Designing an antibody against a Shewanella antibiotic biosynthesis monooxygenase

Target, antibiotic biosynthesis monooxygenase from an unclassified Shewanella: MNKVTLTGYILVPEAELKAVIEALKVHSQLTKQEPGCLSFSVTQDASNPFKFYVSETFKNQQAFDHHQQRTSHSNWALVSKNVSRHYQFNSLIKD

Starting antibody Fv, numbered sequentially along each chain: VH: QVQLVQSGAEVKKPGSSVKVSCKASGGSIRYYPVSWVRQAPGQGLEWMGGILQLYGTTNYAQKFQGRVTITADESTSTAYMELSSLRSEDTAVYYCARQGIIDPDGTFWGQGTLVTVSS VL: DIQMTQSPSSLSASVGDRVTITCRASQSIGDDLNWYQQKPGKAPKLLIYAASKLESGVPSRFSGSGSGTDFTLTISSLQPEDFATYYCQQDDGTKGTFGQGTKVEIK

Structure prediction before any mutation:
């Protein structure tokens, strides 16, 4: 199995929360439609409303690279520029 | 841990109003959707409406439009549901629920509040 | 308001059986569908969200499928503790309509 998994969380500045949530909903929809995306999940922390857990799984490295390329040129990239990202990347996460 | 604690059971006369409270402890309500759901004896779940303070929005099921008012007090982390012009068909257990804004993972439910409408 | 039609209204099954419950939305809702379990006298418990994603702590014998208007909850091997009423719910974060419920009885 050559799956690529990314997990972690993001921290969103309070002043940007509404804009980031709206962009994240669109980003989530677009990511789920990518041919090699097996799963995409974003969940809000129950105690810290500015913290969102992210879990992404892709068929292989090629699918993940395609996702990164699309994302880097998207509205999500613009809106999320001040979001801090705390990720673990690779196949270390059990599927 | 987030808990939702609702106000106690009430007995009401037809034509009156009831206001049920839902206090969140261990978490905020401003940044999370809060919904109100009722269940009449022996019946299914019925969504009444919800509030998201972050957006300043409220939404009501068409059935309850004009009779229900949902509000929140951020300073006390308490949501409220008020149902007016009560009738016997409004006898039900009323629940509040709080969920995440993108995915509803980690939804928390109150214990329920029985409202009995009788003459 | 979106209408959610659930079937069957009730069923009886034995421990170990595969159980299937369906839910139909009156218009396309994408994957904005939750499944809840409710036991008598208790608040509902979320099982599945986003049509197919398992809530934390829910056994893997529960699965959800579908998108658009037609959705299915499957219990792959029914257990004694699965006696309950099951509800689908359309949930777009601001509105949420429940189906009528399906009562599952253990033979």

Every structure and every verdict on binding here comes from computation, not experiment.

Step 1. What does heavy-chain G106N, in CDR-H3, do to the starting design?

Prediction: binding is unchanged. The glycine has no consistent contact, and the asparagine only grazes target Q44, apparently too lightly to matter. The starting design remains the current lead.

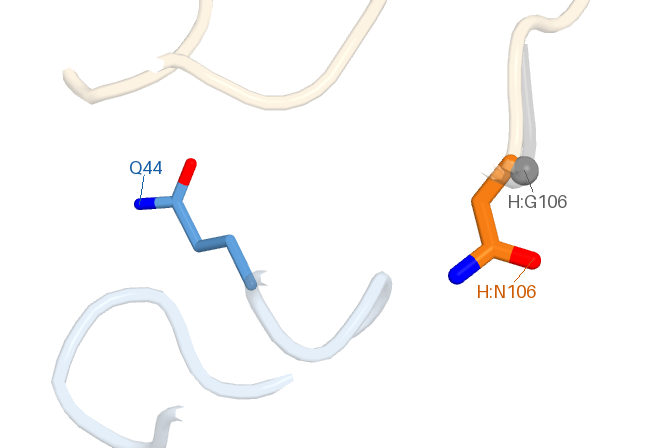
Heavy-chain G106N near target Q44, with the old side chain gray, the new one orange and target residues blue. Only one of the repeated predictions is pictured each time, with dashes for its possible hydrogen bonds; only those that persist from model to model count as bonds in the text.

Step 2. What about heavy-chain Y32E+I101V+I102T, spanning CDR-H1 and CDR-H3?

Prediction: a large loss. In the current lead, Y32 rests against target Q44, A46 and P49 and hydrogen-bonds to the backbone of D45 and A46. I101 touches target I21 and Q44, while I102 meets target L24, K25 and F52. All three replacements shed nonpolar surface, but the variant cannot be placed reliably on the target, and no single mutation can be blamed.

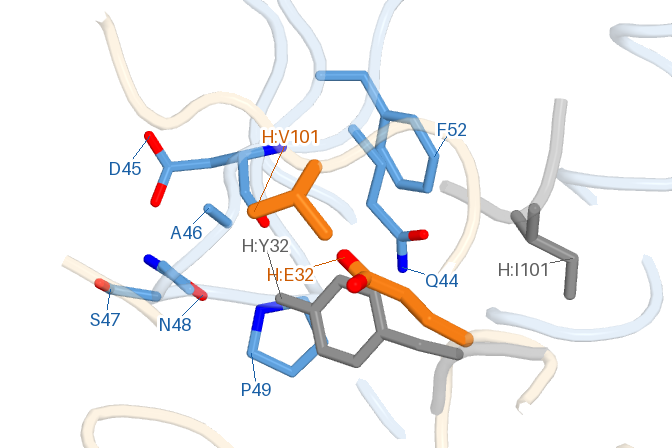
Heavy-chain Y32E+I101V laid onto the current lead's pose, with target Q44, A46, P49 and F52.

Step 3. How does heavy-chain Y31D, in CDR-H1, fare?

Prediction: it is expected to be a much weaker binder, with an uncertain pose. Y31 lies against target L17, P49 and F50, and hydrogen-bonds to E14 and, through its backbone, to Q44. A short, charged aspartate probably cannot cover that nonpolar patch, and E14 may repel it.

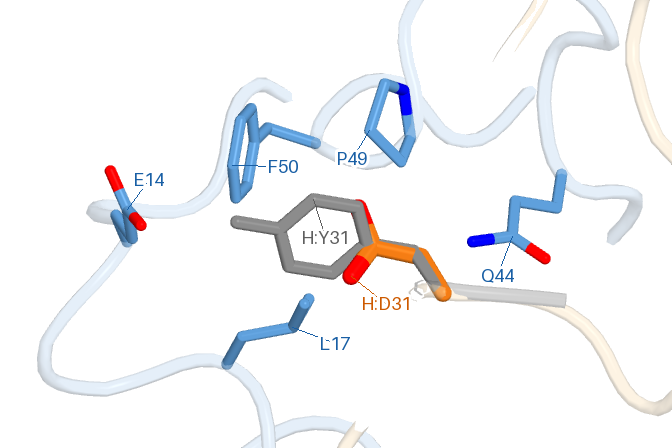
Heavy-chain Y31D laid onto the current lead's pose, with target E14, L17, P49 and F50.

Step 4. Does heavy-chain F108Y, at the end of CDR-H3, make a difference?

Prediction: binding is unchanged. Either ring leans on target A46, and the added hydroxyl finds no partner. Heavy-chain D103 picks up hydrogen bonds to target S41 and V42 without evident benefit. The current lead stays.

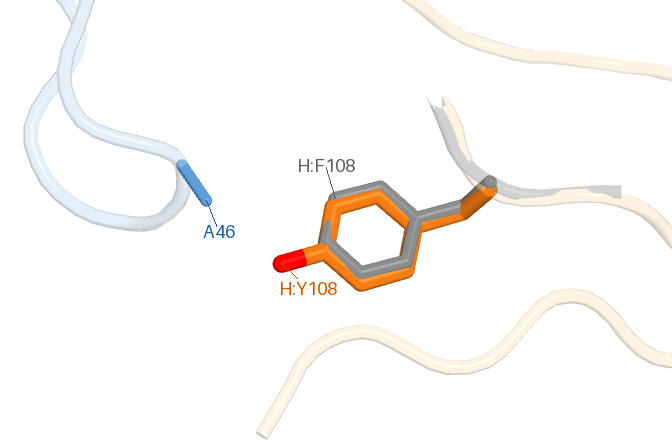
Heavy-chain F108Y beside target A46.

Step 5. What follows from heavy-chain Y31R+I102V with light-chain framework Y49F?

Prediction: the set is expected to hurt badly, and no dependable pose emerges. Light-chain Y49 only brushes target S41 and T43, and valine trims the nonpolar side chain at heavy-chain 102. Given step 3, losing the Y31 ring is the likeliest cause, though it is not isolated here.

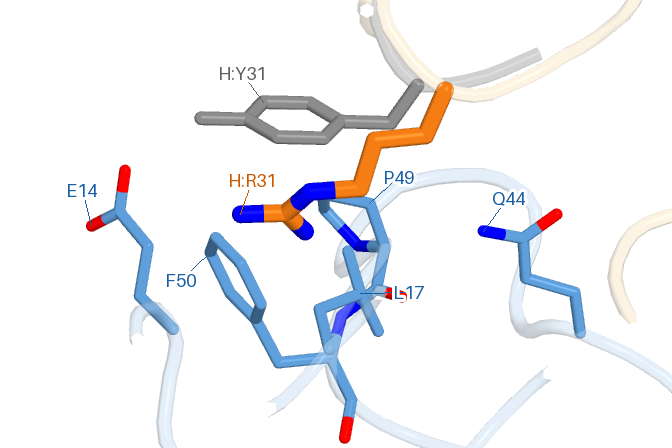
Heavy-chain Y31R laid onto the current lead's pose, with target E14, L17, P49 and F50.

Step 6. What happens with heavy-chain Y55F, in CDR-H2?

Prediction: a gain. The tyrosine touches K18 and E22 on a target helix and hydrogen-bonds to E22. Phenylalanine gives up that bond but keeps both neighbours and adds target I21, suggesting that nonpolar contact is worth more here than the hydroxyl. Heavy-chain D103 also forms the bonds that brought no benefit in step 4. This variant becomes the current lead.

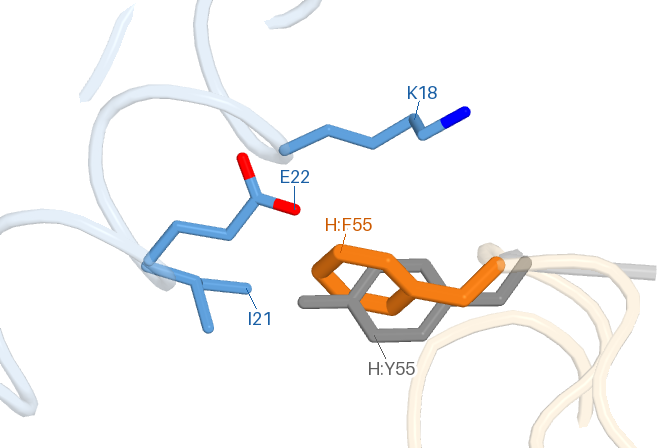
Heavy-chain Y55F with target K18, I21 and E22.

Step 7. Where does heavy-chain Y31D+Y32I+G100Y take the design?

Prediction: binding is sharply reduced, and the pose is unresolved. Both CDR-H1 rings leave the target loop around P49, while a bulky ring replaces a CDR-H3 glycine that just skims target Q44. Y31D was damaging alone, so the other mutations cannot be judged.

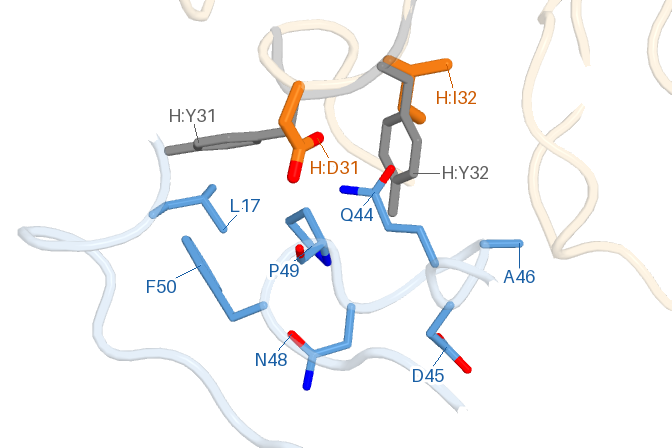
Heavy-chain Y31D+Y32I laid onto the current lead's pose, with target L17, Q44, A46, P49 and F50.

Step 8. And heavy-chain Y31T+L54F, in CDR-H1 and CDR-H2?

Prediction: the pair weakens binding. T31 keeps the backbone bond to target Q44 and contact with P49 and F50, but loses E14 and L17. Position 54 shifts from target L17 and K18 to E14, L17 and F50, so its new ring may partly fill the space the tyrosine leaves. Heavy-chain F55 also trades target E22 for L17, and I102 loses target F52.

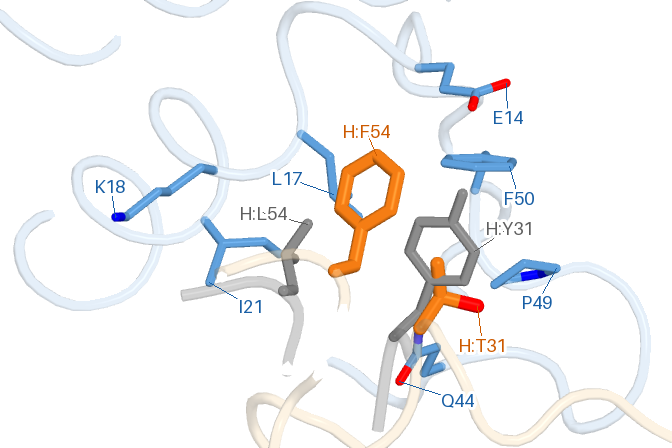
Heavy-chain Y31T+L54F with target E14, L17, K18, P49 and F50.

Step 9. What comes of heavy-chain D103L in CDR-H3 with light-chain K53M in CDR-L2?

Prediction: no appreciable change. Leucine exchanges the aspartate's hydrogen bonds to target S41 and V42 for contact with T43. Methionine loses the lysine's bond to the target F40 backbone, but removes a positive charge near target K32. These effects may cancel, and neither mutation is kept.

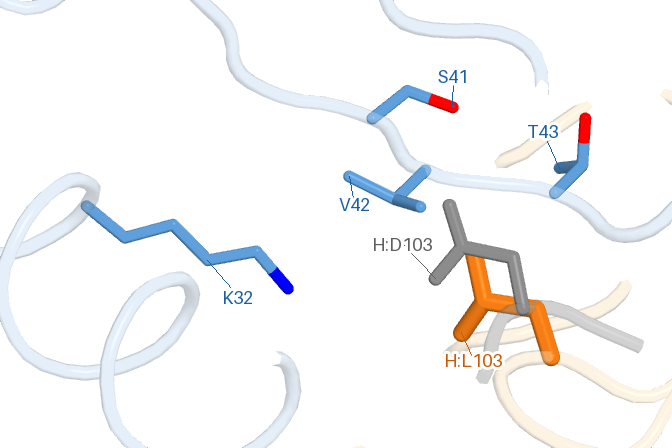
Heavy-chain D103L with target K32, S41, V42 and T43.

Step 10. How does heavy-chain I102T+D105G, both in CDR-H3, compare?

Prediction: binding is improved. Threonine gives up the isoleucine's contacts with target I21, L24 and K25, stays against V42 and F52, and hydrogen-bonds to the V42 backbone. G105 largely withdraws from target T43, and heavy-chain D103 moves its hydrogen bonding there from S41 and V42. The loop plausibly fits the target strand better, although the credit belongs to the pair. Both mutations enter the current lead.

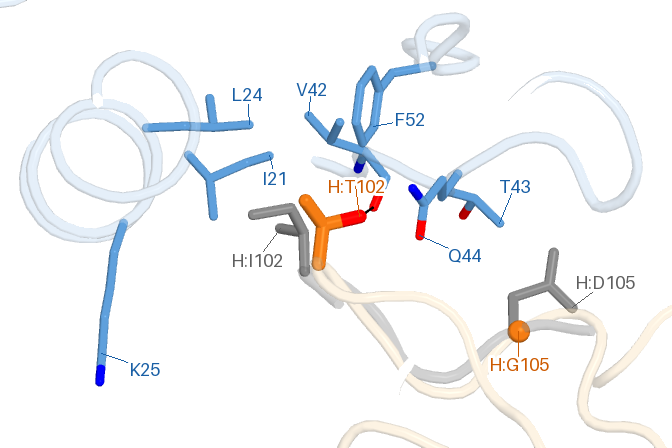
Heavy-chain I102T+D105G with target I21, L24, K25, V42, T43 and F52.

Step 11. What if heavy-chain F55Y now restores the original residue?

Prediction: a large loss. The tyrosine retains only target K18, losing I21 and E22, and its former hydrogen bond does not return. Heavy-chain I101 also loses packing against target Q44. As in step 6, this helix seems to suit a ring without a hydroxyl.

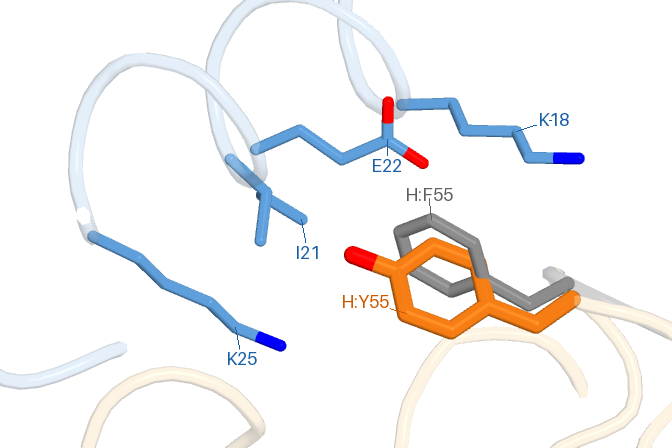
Heavy-chain F55Y with target K18, I21, E22 and K25.

Step 12. What is the effect of heavy-chain G100A+T102A with light-chain D31Y, in CDR-L1?

Prediction: the combination greatly weakens binding. A100, like the glycine, hardly reaches target Q44. A102 loses the hydrogen bond to target V42 and the contact with F52, and heavy-chain D103 slips from target T43 back to V42. Light-chain Y31 touches target K32 but cannot form the aspartate's salt bridge. Either lost polar interaction could contribute.

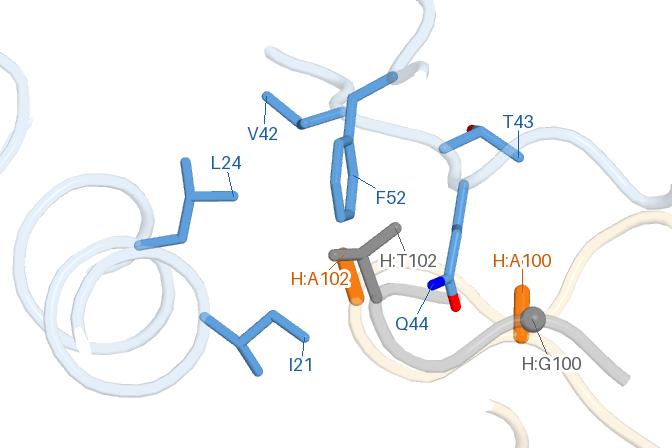
Heavy-chain G100A+T102A with target V42, T43, Q44 and F52.

Step 13. How does the design respond to heavy-chain F108K?

Prediction: binding is unchanged. Lysine gives up the ring's contact with target A46 and finds no steady replacement. Together with step 4, this suggests that the position contributes little. The current lead keeps F108.

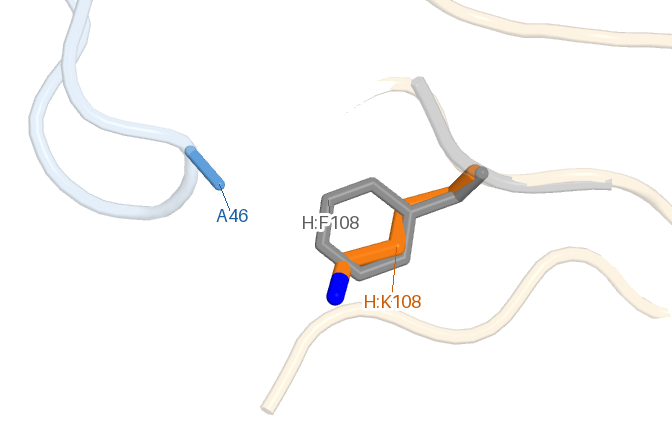
Heavy-chain F108K near target A46.

Step 14. What does light-chain Y49D do in the framework?

Prediction: it is expected to hurt. The tyrosine only grazes target T43, and the aspartate has no lasting contact. Light-chain K53 gains hydrogen bonds to target S41 and T43, while heavy-chain I101 loses packing against target Q44. These shifts do not clearly explain the result; the ring may support neighbouring loops.

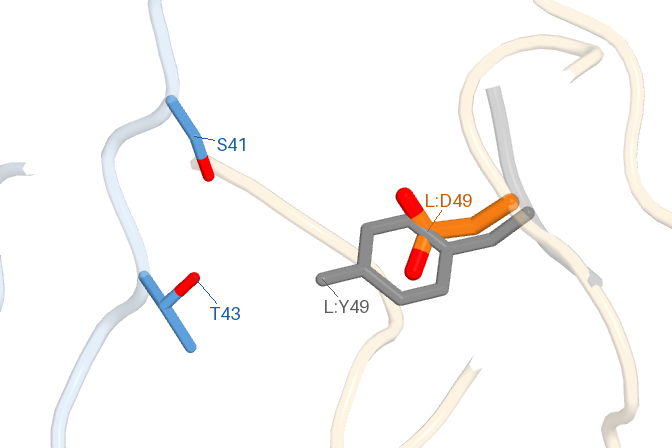
Light-chain Y49D near target S41 and T43.

Step 15. What about heavy-chain Y31N+Y32L with light-chain K53E?

Prediction: a much weaker binder is expected, with no trustworthy placement on the target. The charge reverses beside target S41, and both CDR-H1 tyrosines give way to smaller side chains. The missing rings are the likelier cause, though the three effects cannot be separated.

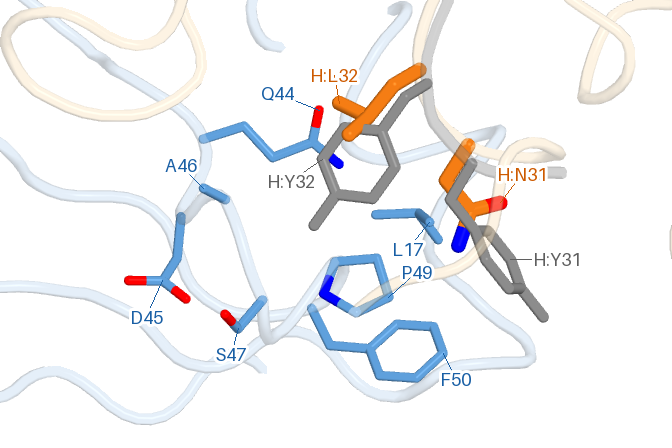
Heavy-chain Y31N+Y32L laid onto the current lead's pose, with target L17, Q44, A46, P49 and F50.

Step 16. What results from heavy-chain P33I with light-chain K53R+G96S?

Prediction: the trio strengthens binding. Arginine lies against target S41, as lysine did. Heavy-chain 33 in CDR-H1 and light-chain 96 in CDR-L3 make no steady target contact before or after, and heavy-chain I101 loses packing against target Q44. The contacts do not explain the gain, which might come from loop shape. All three mutations join the current lead.

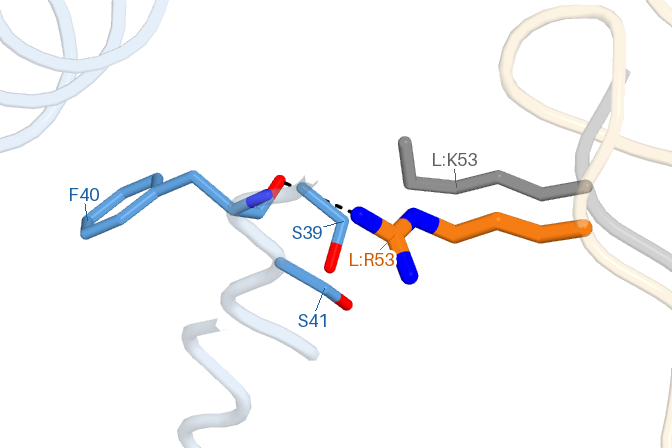
Light-chain K53R with target S39, F40 and S41.

Step 17. How does heavy-chain Y32Q fare by itself?

Prediction: binding is greatly reduced. Glutamine only skims target Q44 and P49, losing the packing against A46 and the bonds to the D45 and A46 backbone. A new contact between heavy-chain I101 and target F52 does not compensate. The ring, its hydroxyl or both could matter.

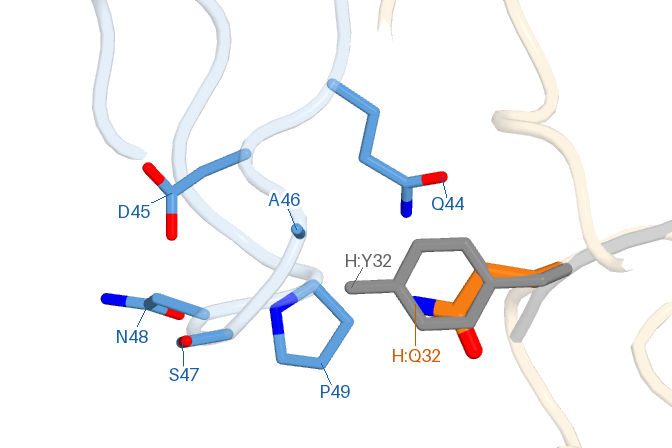
Heavy-chain Y32Q with target Q44, D45, A46 and P49.

Step 18. And heavy-chain Y32F?

Prediction: binding is unchanged. Phenylalanine loses the same hydrogen bonds but stays against target Q44, A46 and P49. Set beside step 17, this points to the ring as the important feature. The current lead keeps Y32.

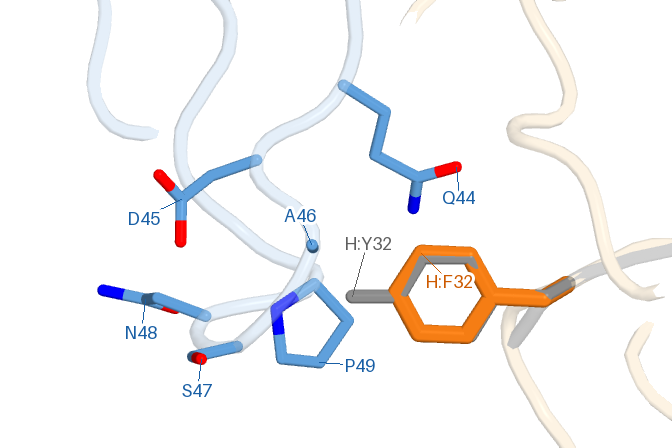
Heavy-chain Y32F with target Q44, D45, A46 and P49.

The best design is the one from step 16, carrying heavy-chain P33I+Y55F+I102T+D105G and light-chain K53R+G96S. It has a confidently modelled interface and is expected to be a much stronger binder than the start.

Final sequence: VH: QVQLVQSGAEVKKPGSSVKVSCKASGGSIRYYIVSWVRQAPGQGLEWMGGILQLFGTTNYAQKFQGRVTITADESTSTAYMELSSLRSEDTAVYYCARQGITDPGGTFWGQGTLVTVSS VL: DIQMTQSPSSLSASVGDRVTITCRASQSIGDDLNWYQQKPGKAPKLLIYAASRLESGVPSRFSGSGSGTDFTLTISSLQPEDFATYYCQQDDGTKSTFGQGTKVEIK

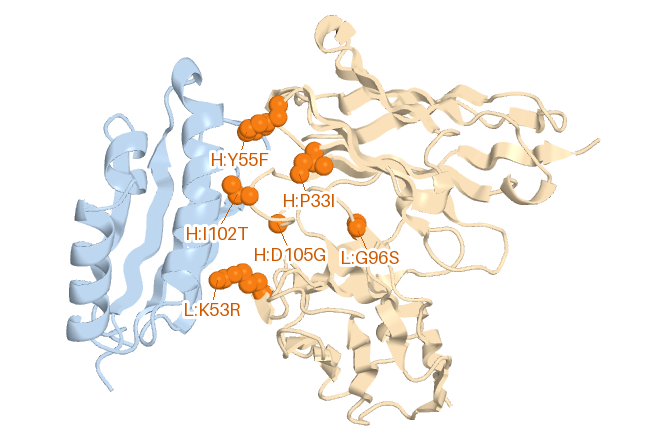
The final complex, with the target pale blue, the binder pale orange and side chains that differ from the start as orange spheres.

What does this target want? The predictions favor aromatic rings in CDR-H1: tyrosine at heavy-chain 31 against target E14, L17, P49 and F50, and tyrosine or phenylalanine at heavy-chain 32 against target Q44, A46 and P49. On the helix, they favor phenylalanine at heavy-chain 55 against target K18, I21 and E22, alongside heavy-chain L54 and I101. Along the strand, they favor heavy-chain T102 paired with G105, with the threonine hydrogen-bonding to the backbone of target V42 and Q44.

The best design also keeps the salt bridge from light-chain D31 to target K32 and the bond from heavy-chain R98 to the target A46 backbone, though neither is tested alone. Heavy-chain P33I and light-chain K53R+G96S are favored only as a set, while heavy-chain 106 and 108 tolerate the replacements tried. The predictions argue against removing either CDR-H1 ring, restoring the hydroxyl at heavy-chain 55, or putting aspartate at light-chain 49.